Substitutions in an antibody Fv directed at a bacterial S4 domain protein

An isoleucine, set in a loop between a leucine and an arginine, marks the site examined here on a bacterial RNA-binding S4 domain-containing protein. All structures and binding outcomes are computer predictions, not measurements.

Target sequence: MSMPKTPHVVIISEEPIRLGQFFKLANLAQDGLDAKRVIQQGDVLVNGVLEIRRGRKLGHGDQVKLQDALYLIQLVTNGEIEKG

Starting Fv: VH: EVQLQESGPSLVKPSQTLSLTCSVTGDSVTSGAWSWIRKFPGNKLEYMGYIASSGETGYHPSLKSRISITRDTSKNQYYLQLNSVTTEDTATYYCARVIMDYWGQGTSVTVSS VL: DIVLTQSPATLSVTPGDSVSLSCRASQSIEEELHWYQQKSHESPRLLIKYTDELQSGIPSRFSGSGSGTDFTLSINSVETEDFGMYFCQQVYEMPYTFGGGTKLEIK

Co-folded model of the target and the binder:
């Protein structure tokens, strides 16, 4: 029996961020070359849709899926999570 | 080196289902995303859809009601199924990685009575 | 769907000429445009990705430029092996549509 997947929360302080920048902020790739390869070869979904653009803009509430890992973008300003 | 090879029938009758196979070597069909593209007579290219590494699919809206892209990870193959074909589906069909740096050689499909 | 309009439809040149091929999008696609070459009886070959990134193995006489809605593929000093069809493709949003093509032919 597999457990339901819970997203890894990735905190951002300003929106939007680019998908390539998300990889650096989330420590998923060590440099832009790794993020470029992963995104462009088609390993990334944004909100359930294939995304091959490193420049795709992300904001609060966006979900990034890399293979089986799911990430939720949350904007935090003044120590509070942005709502809706 | 990544190589892709299309296979399937060259002639399909109208109203039947077109089924094509893409055999992939040098890379895994579970890594990255994989596409089907077709070229009509007159040099018009159409992106038909993809299957992503997660198994999620995306289709051209005009084909969504009759297209299916699936895969068999044990054979390292992915498939195109196009239902209810007409003569307007006559084309050369290509499989390719989503970035399209590697393409199969193409397979010519004629839809005719 | 995003429509890509390529011009001219046919371009007749002599080897050694420098040429530019145009691709115009019906809406902004930022820099998300690829260029392909297809010779007779061959599969398409990726030349340029994301407007200006030269694909590995493609000669440096090929270059790309543009942004938004207007894009250009340039070939500096056309060689005999360059004749064939050229297509642009947007990868901004599904469906990833192609242009109608430009035929580059010997004068």
């Amino acid at each position: 029996m597999s457990m339901p997947k819970t997203p890894h929360v990735v905190i951002i302080s300003e929106e939007p961020i680019r998908l390539g920048q998300f990889f650096k902020l989330a420590n998923l790739a060590q440099d832009g070359l790794d993020a470029k390869r992963v995104i462009q070869q088609g390993d990334v979904l944004v909100n359930g849709v294939l995304e091959i653009r490193r420049g795709r803009k992300l904001g609060h509430g966006d979900q990034v899926k890399l293979q089986d890992a799911l990430y939720l973008i949350q904007l935090v300003t003044n120590g509070e999570i942005e709502k809706g | 080196e990544v190589q892709l090879q299309e296979s399937g029938p060259s002639l399909v009758k109208p109203s039947q289902t077109l089924s094509l196979t893409c055999s992939v070597t040098g890379d895994s069909v579970t890594s990255g995303a994989w596409s089907w593209i077709r070229k009509f007579p007159g040099n018009k290219l159409e992106y038909m859809g993809y299957i992503a590494s997660s198994g999620e699919t995306g289709y051209h809206p005009s084909l969504k009601s009759r297209i299916s892209i699936t895969r068999d990870t044990s054979k390292n193959q992915y498939y195109l199924q196009l239902n209810s074909v007409t003569t307007e589906d006559t084309a050369t069909y290509y499989c390719a990685r989503v970035i399209m740096d590697y393409w199969g050689q193409g397979t010519s499909v004629t839809v005719s009575s | 769907d995003i429509v890509l309009t390529q011009s001219p439809a046919t371009l007749s040149v002599t080897p050694g000429d420098s040429v530019s091929l145009s691709c115009r999008a019906s809406q902004s696609i930022e820099e998300e445009l690829h260029w392909y070459q297809q010779k007779s009886h061959e599969s398409p070959r990726l030349l340029i990705k994301y407007t200006d990134e030269l694909q590995s193995g493609i000669p440096s006489r090929f270059s790309g430029s543009g942004s938004g809605t207007d894009f250009t593929l340039s070939i500096n000093s056309v060689e005999t092996e360059d004749f064939g069809m050229y297509f642009c493709q947007q990868v901004y949003e599904m469906p990833y549509t192609f242009g109608g093509g430009t035929k580059l032919e010997i004068k």

Numbering is sequential along each chain. Residues labelled heavy or light belong to the binder. The target's site comprises loop residues around Ile52, helical Lys36, Gln40 and Gln41, and Lys65 on a strand. Each variant is built on and compared with the template, the best design up to that point.

1. Light Tyr96Trp replaces a CDR-L3 tyrosine that only grazes target Leu50 and Ile52. In this variant, predicted recognition of the target improves, and it becomes the template. The tryptophan rests against target Ile52, its larger ring probably covering more hydrophobic surface. Salt bridges also appear from heavy Glu56 to target Lys65 and from light Glu30 to target Lys57.

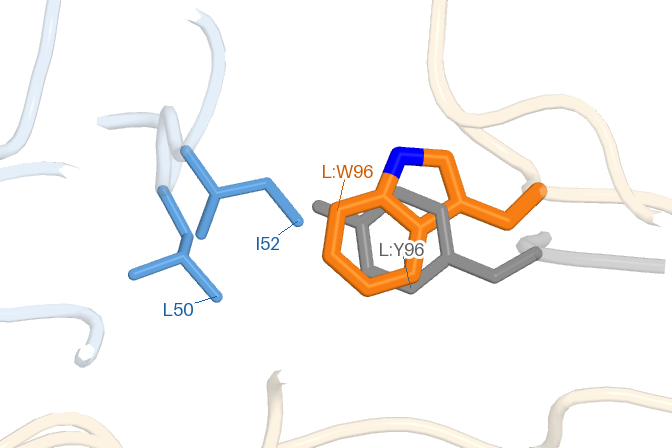
Light Tyr96Trp beside target Leu50 and Ile52, with the old side chain gray, the new one orange and target residues blue. Each close-up shows one of several predicted models, with close polar atoms joined by dashes; a bond that most other predictions lack is treated as absent in the text.

2. Heavy Gly32Ser + heavy Val98Met alters a CDR-H1 glycine whose backbone hydrogen-bonds to target Asp43, and a CDR-H3 valine lying against target Gln41 and Ile52. Were the binder to take on both, the expected result would be a large loss of binding. No reliable bound structure emerges. Crowding is plausible, but neither substitution can be singled out.

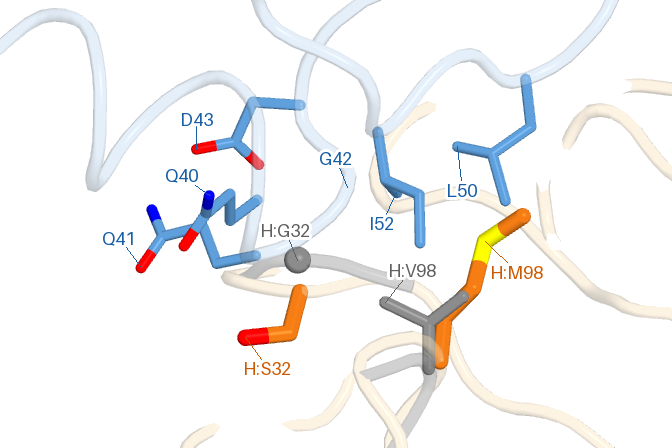
Heavy Gly32Ser + heavy Val98Met, superimposed on the template's pose, with target Gln41, Asp43 and Ile52.

3. Heavy Tyr50Val + light Glu32Ser changes a CDR-H2 tyrosine that covers target Leu50 and hydrogen-bonds to its backbone, and a CDR-L1 glutamate alongside target Arg53. Following these substitutions, the complex is predicted to be much less stable, and its geometry is uncertain. Losing the tyrosine's ring and hydroxyl, the glutamate's charge, or both could be responsible.

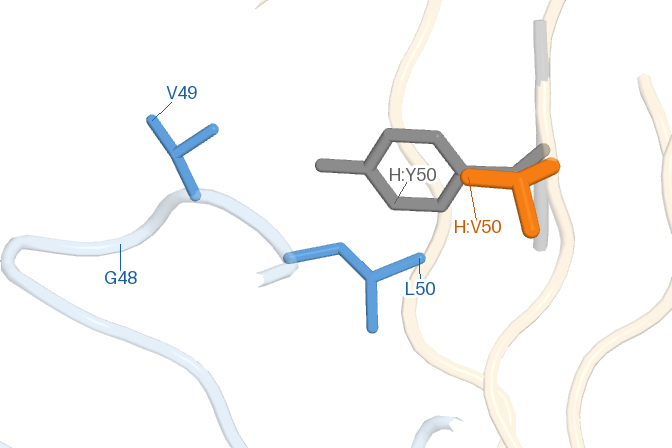
Heavy Tyr50Val with target Gly48, Val49 and Leu50.

4. Heavy Ser31Asn + heavy Gly32Arg + heavy Tyr50Trp changes a CDR-H1 serine at the fringe of target Gln41 and Asp43, together with the residues bonded to target Asp43 and Leu50. Against the target, this variant is predicted to perform worse than the template. The asparagine and arginine make only marginal contact, while the tryptophan spreads over target Leu45, Val49 and Leu50. Both hydrogen bonds disappear, which may outweigh the wider packing.

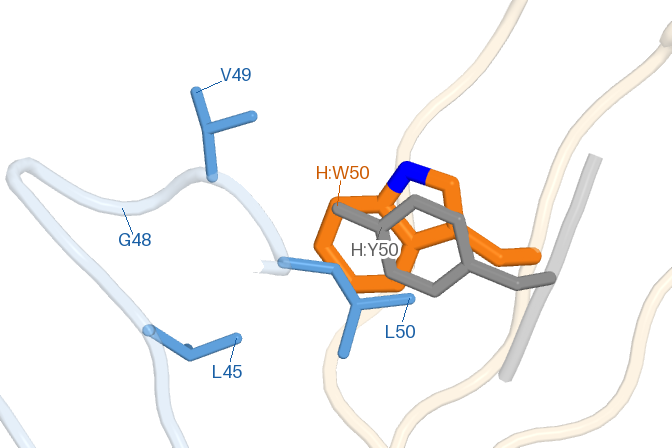
Heavy Tyr50Trp with target Leu45, Val49 and Leu50.

5. Heavy Gly32Tyr + heavy Ala33Tyr + light Tyr92Trp enlarges three residues that hydrogen-bond through the backbone, to target Asp43, Gln41 and Arg53 respectively. The alanine also nestles against target Gly42 and Leu50. In this variant, modelled recognition is far poorer, and the binder cannot be placed with confidence. CDR-H1 may lack room for two rings, although the CDR-L3 change could also contribute.

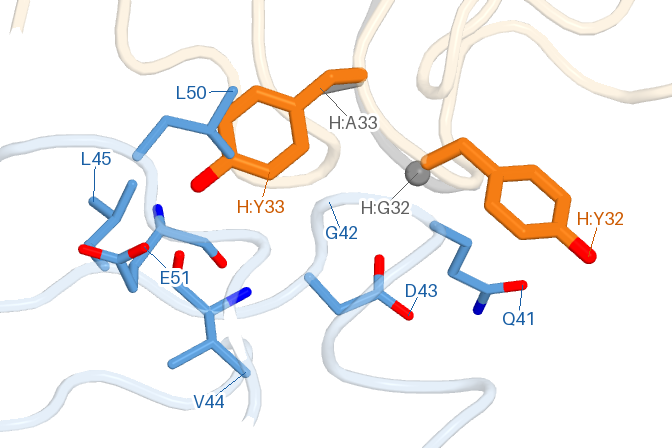
Heavy Gly32Tyr + heavy Ala33Tyr, superimposed on the template's pose, with target Gln41, Gly42, Asp43 and Leu50.

6. Heavy Val98Thr puts a hydroxyl on the side chain that meets target Gln41 and Ile52. Were the binder to adopt it, essentially no change in binding would be expected, and the template is retained. The threonine stays against target Gln41 and hydrogen-bonds to its backbone. That gain may be offset by the loss of contact with target Ile52, of heavy Ala33's bond to target Gln41, and of light Glu30's salt bridge.

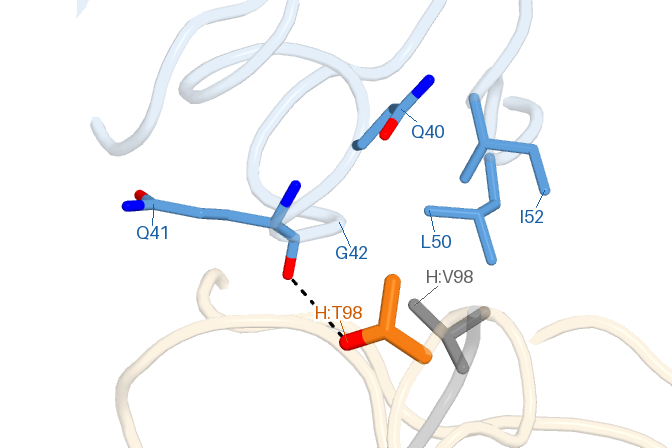
Heavy Val98Thr with target Gln41 and Ile52.

7. Heavy Gly32Gln changes only the glycine bonded to target Asp43. Following this substitution, the modelled complex is far less stable. The glutamine leans against target Gln41, the bond to target Asp43 is gone, and heavy Val98 loses touch with target Gln41. Glycine probably allows a close approach or backbone conformation that a side chain disturbs.

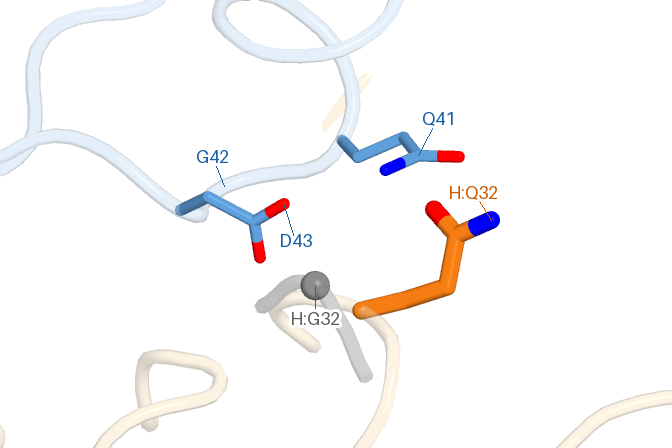
Heavy Gly32Gln with target Gln41, Gly42 and Asp43.

8. Heavy Ala33His + light Trp96Ile replaces the alanine fitted against target Gln41, Gly42 and Leu50, and the tryptophan on target Ile52. Against the target, the variant is expected to perform much worse than the template. No dependable arrangement of the complex is found. Histidine may crowd a tight spot and isoleucine may leave a gap, but their effects cannot be separated.

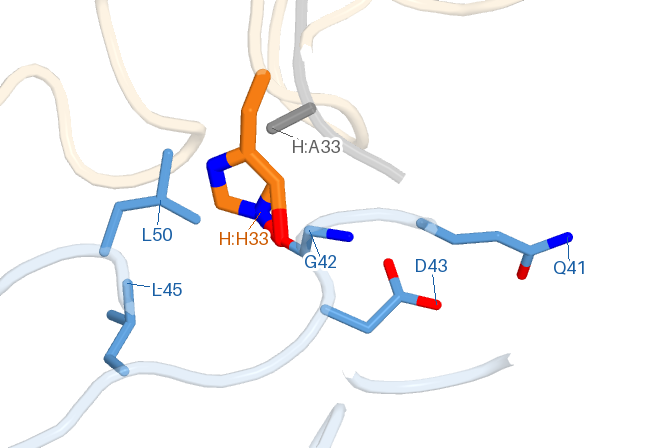
Heavy Ala33His with target Gln41, Gly42 and Leu50.

9. Heavy Ser54Gly + light Glu32Asp shortens a CDR-H2 serine that brushes target Leu45 and the glutamate beside target Arg53. In this variant, predicted recognition improves, and both substitutions enter the template. The aspartate keeps contact with target Arg53 and adds a salt bridge, suggesting that the shorter acid positions its charge better. The glycine makes no lasting contact, and heavy Ser53 loses a hydrogen bond to target Asp43. Neither substitution is tested alone, so the credit remains uncertain.

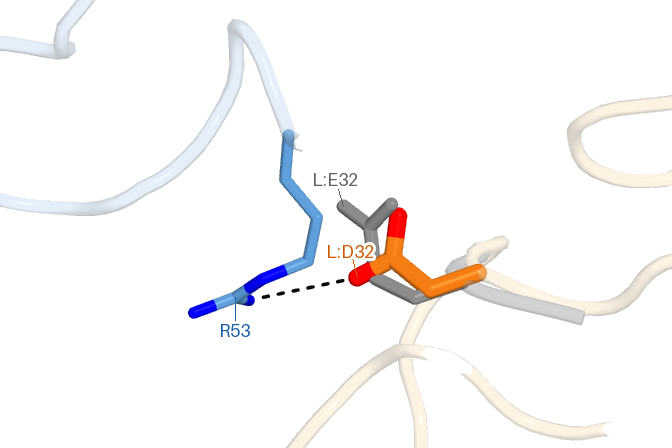
Light Glu32Asp with target Arg53.

10. Light Trp96Leu exchanges the ring on target Ile52 for a smaller aliphatic group. Were the binder to carry it, the predicted result would be a large loss of binding. The leucine makes no persistent contact with the target, and heavy Ala33 loses contact with target Gly42. Hydrophobicity alone seems insufficient here without the reach of tryptophan.

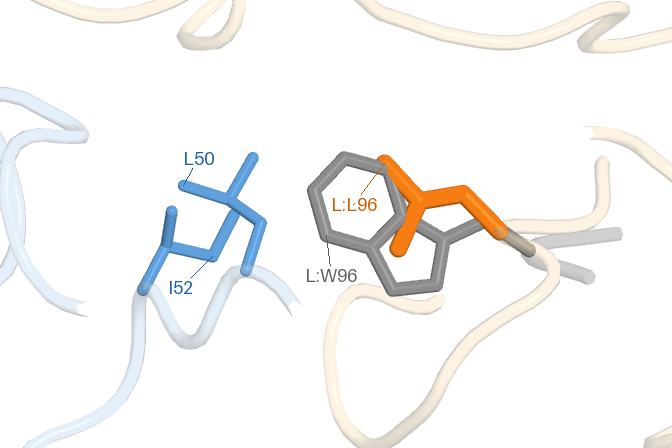
Light Trp96Leu with target Leu50 and Ile52.

11. Heavy Val29Ile + heavy Ile99Pro + light Glu93Gln involves a CDR-H3 isoleucine that skims target Gln40, and CDR-H1 and CDR-L3 residues with no regular target contact. Following these substitutions, the complex is predicted to be more stable, and the variant becomes the template. The proline lightly touches target Gln40 and Ile52, while the other two remain out of contact. Light Met94 and Trp96 now reach target Leu50, suggesting an indirect adjustment of the loops that cannot be assigned to one substitution.

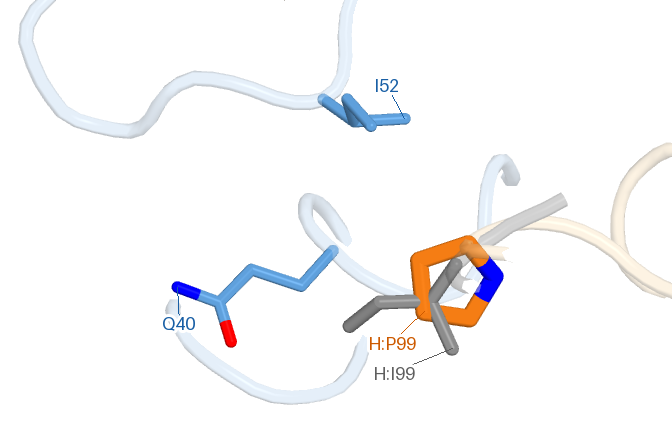
Heavy Ile99Pro with target Gln40 and Ile52.

12. Light His34Gly + light Val91Glu alters a CDR-L1 histidine at the edge of target Ile52 and a CDR-L3 valine pressed against it. Against the target, this variant is predicted to perform worse than the template. The glycine makes no sustained contact, and the glutamate still lies against target Ile52. A charge beside this hydrophobic residue, a gap left by the histidine, or both may be costly.

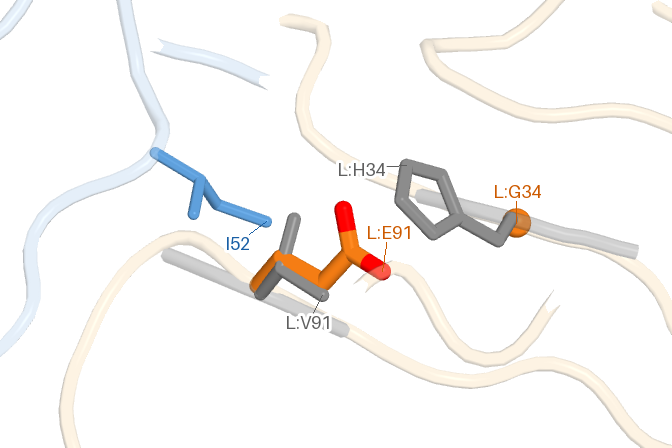
Light His34Gly + light Val91Glu with target Ile52.

13. Heavy Gly32Leu + heavy Ala52Pro + light Lys49Glu changes the glycine bonded to target Asp43, a CDR-H2 alanine just touching target Leu45, and a framework lysine just touching target Gln40. In this variant, computed recognition is far poorer. The leucine meets target Gln41 without keeping the glycine's bond, the other two remain peripheral, and light Trp96 leaves target Leu50. The pattern resembles variant 7, though all three substitutions may contribute.

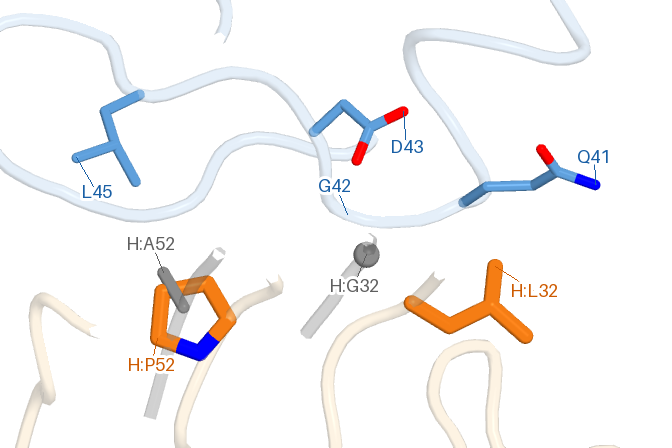
Heavy Gly32Leu + heavy Ala52Pro with target Gln41, Gly42, Asp43 and Leu45.

14. Heavy Gly32Gln + heavy Val98Gln replaces the same glycine and the valine adjoining target Ile52. Were the binder to take on this pair, a large loss of binding would be expected. Both glutamines contact target Gln41, and heavy Gln98 also meets target Ile52. The glycine's bond to target Asp43 is lost, as are the contacts of light Met94 and Trp96 with target Leu50. Given variant 7, the glycine replacement may be explanation enough.

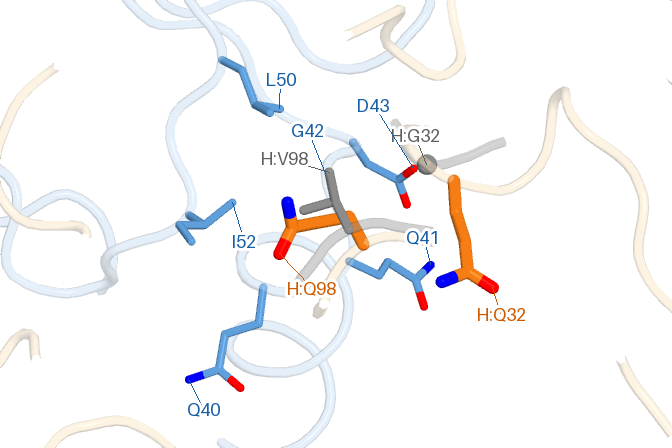
Heavy Gly32Gln + heavy Val98Gln with target Gln41, Asp43 and Ile52.

15. Heavy Ala52Leu enlarges the alanine at the margin of target Leu45. Following this substitution, the modelled complex is much less stable. The leucine contacts target Leu45 and Leu50, and light Met94 gains target Val49. These added contacts do not explain the decline, although the extra bulk may strain the fit.

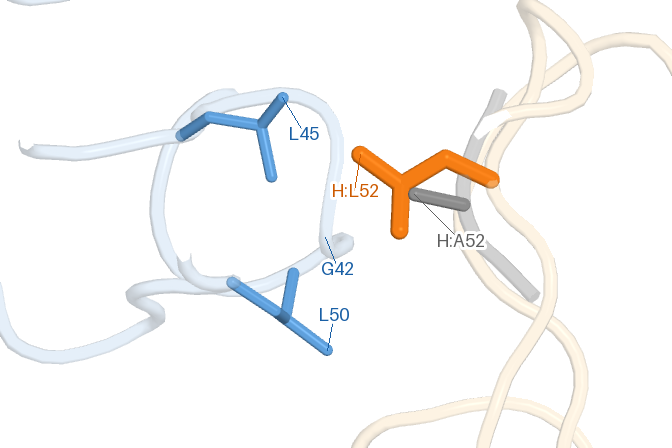
Heavy Ala52Leu with target Gly42, Leu45 and Leu50.

The best design overall is variant 11, carrying heavy Val29Ile + Ser54Gly + Ile99Pro and light Glu32Asp + Glu93Gln + Tyr96Trp. Its interface is modelled with confidence, and its predicted binding is far better than that of the starting Fv.

Final Fv: VH: EVQLQESGPSLVKPSQTLSLTCSVTGDSITSGAWSWIRKFPGNKLEYMGYIASGGETGYHPSLKSRISITRDTSKNQYYLQLNSVTTEDTATYYCARVPMDYWGQGTSVTVSS VL: DIVLTQSPATLSVTPGDSVSLSCRASQSIEEDLHWYQQKSHESPRLLIKYTDELQSGIPSRFSGSGSGTDFTLSINSVETEDFGMYFCQQVYQMPWTFGGGTKLEIK

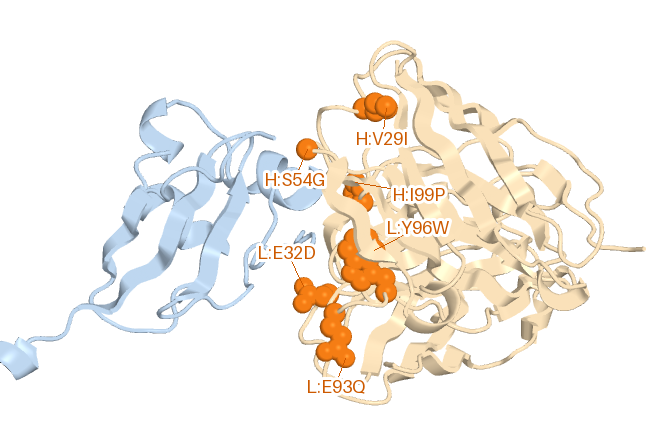
The final complex, with the target pale blue, the binder pale orange and side chains that differ from the start as orange spheres.

The predictions favor hydrophobic cover over target Leu50 and Ile52, supplied by light Val91, Met94 and Trp96 and by heavy Ala33, Tyr50 and Val98. Tryptophan is the best residue tried at light 96, while heavy 98 tolerates threonine. Around this core, the favored design hydrogen-bonds the heavy and light Tyr50 residues to the backbones of target Leu50 and Ile52, and the backbones of heavy Gly32 and light Tyr92 to target Asp43 and Arg53. Acidic side chains meet the basic rim: light Asp32 pairs with target Arg53, light Glu53 with target Lys36, and heavy Glu56 with target Lys65.

The predictions argue most clearly against replacing heavy Gly32, enlarging heavy Ala52 or shrinking light Trp96. On weaker evidence from combined substitutions, they also disfavor bulk at heavy 33, replacement of heavy Tyr50 and a charge at light 91.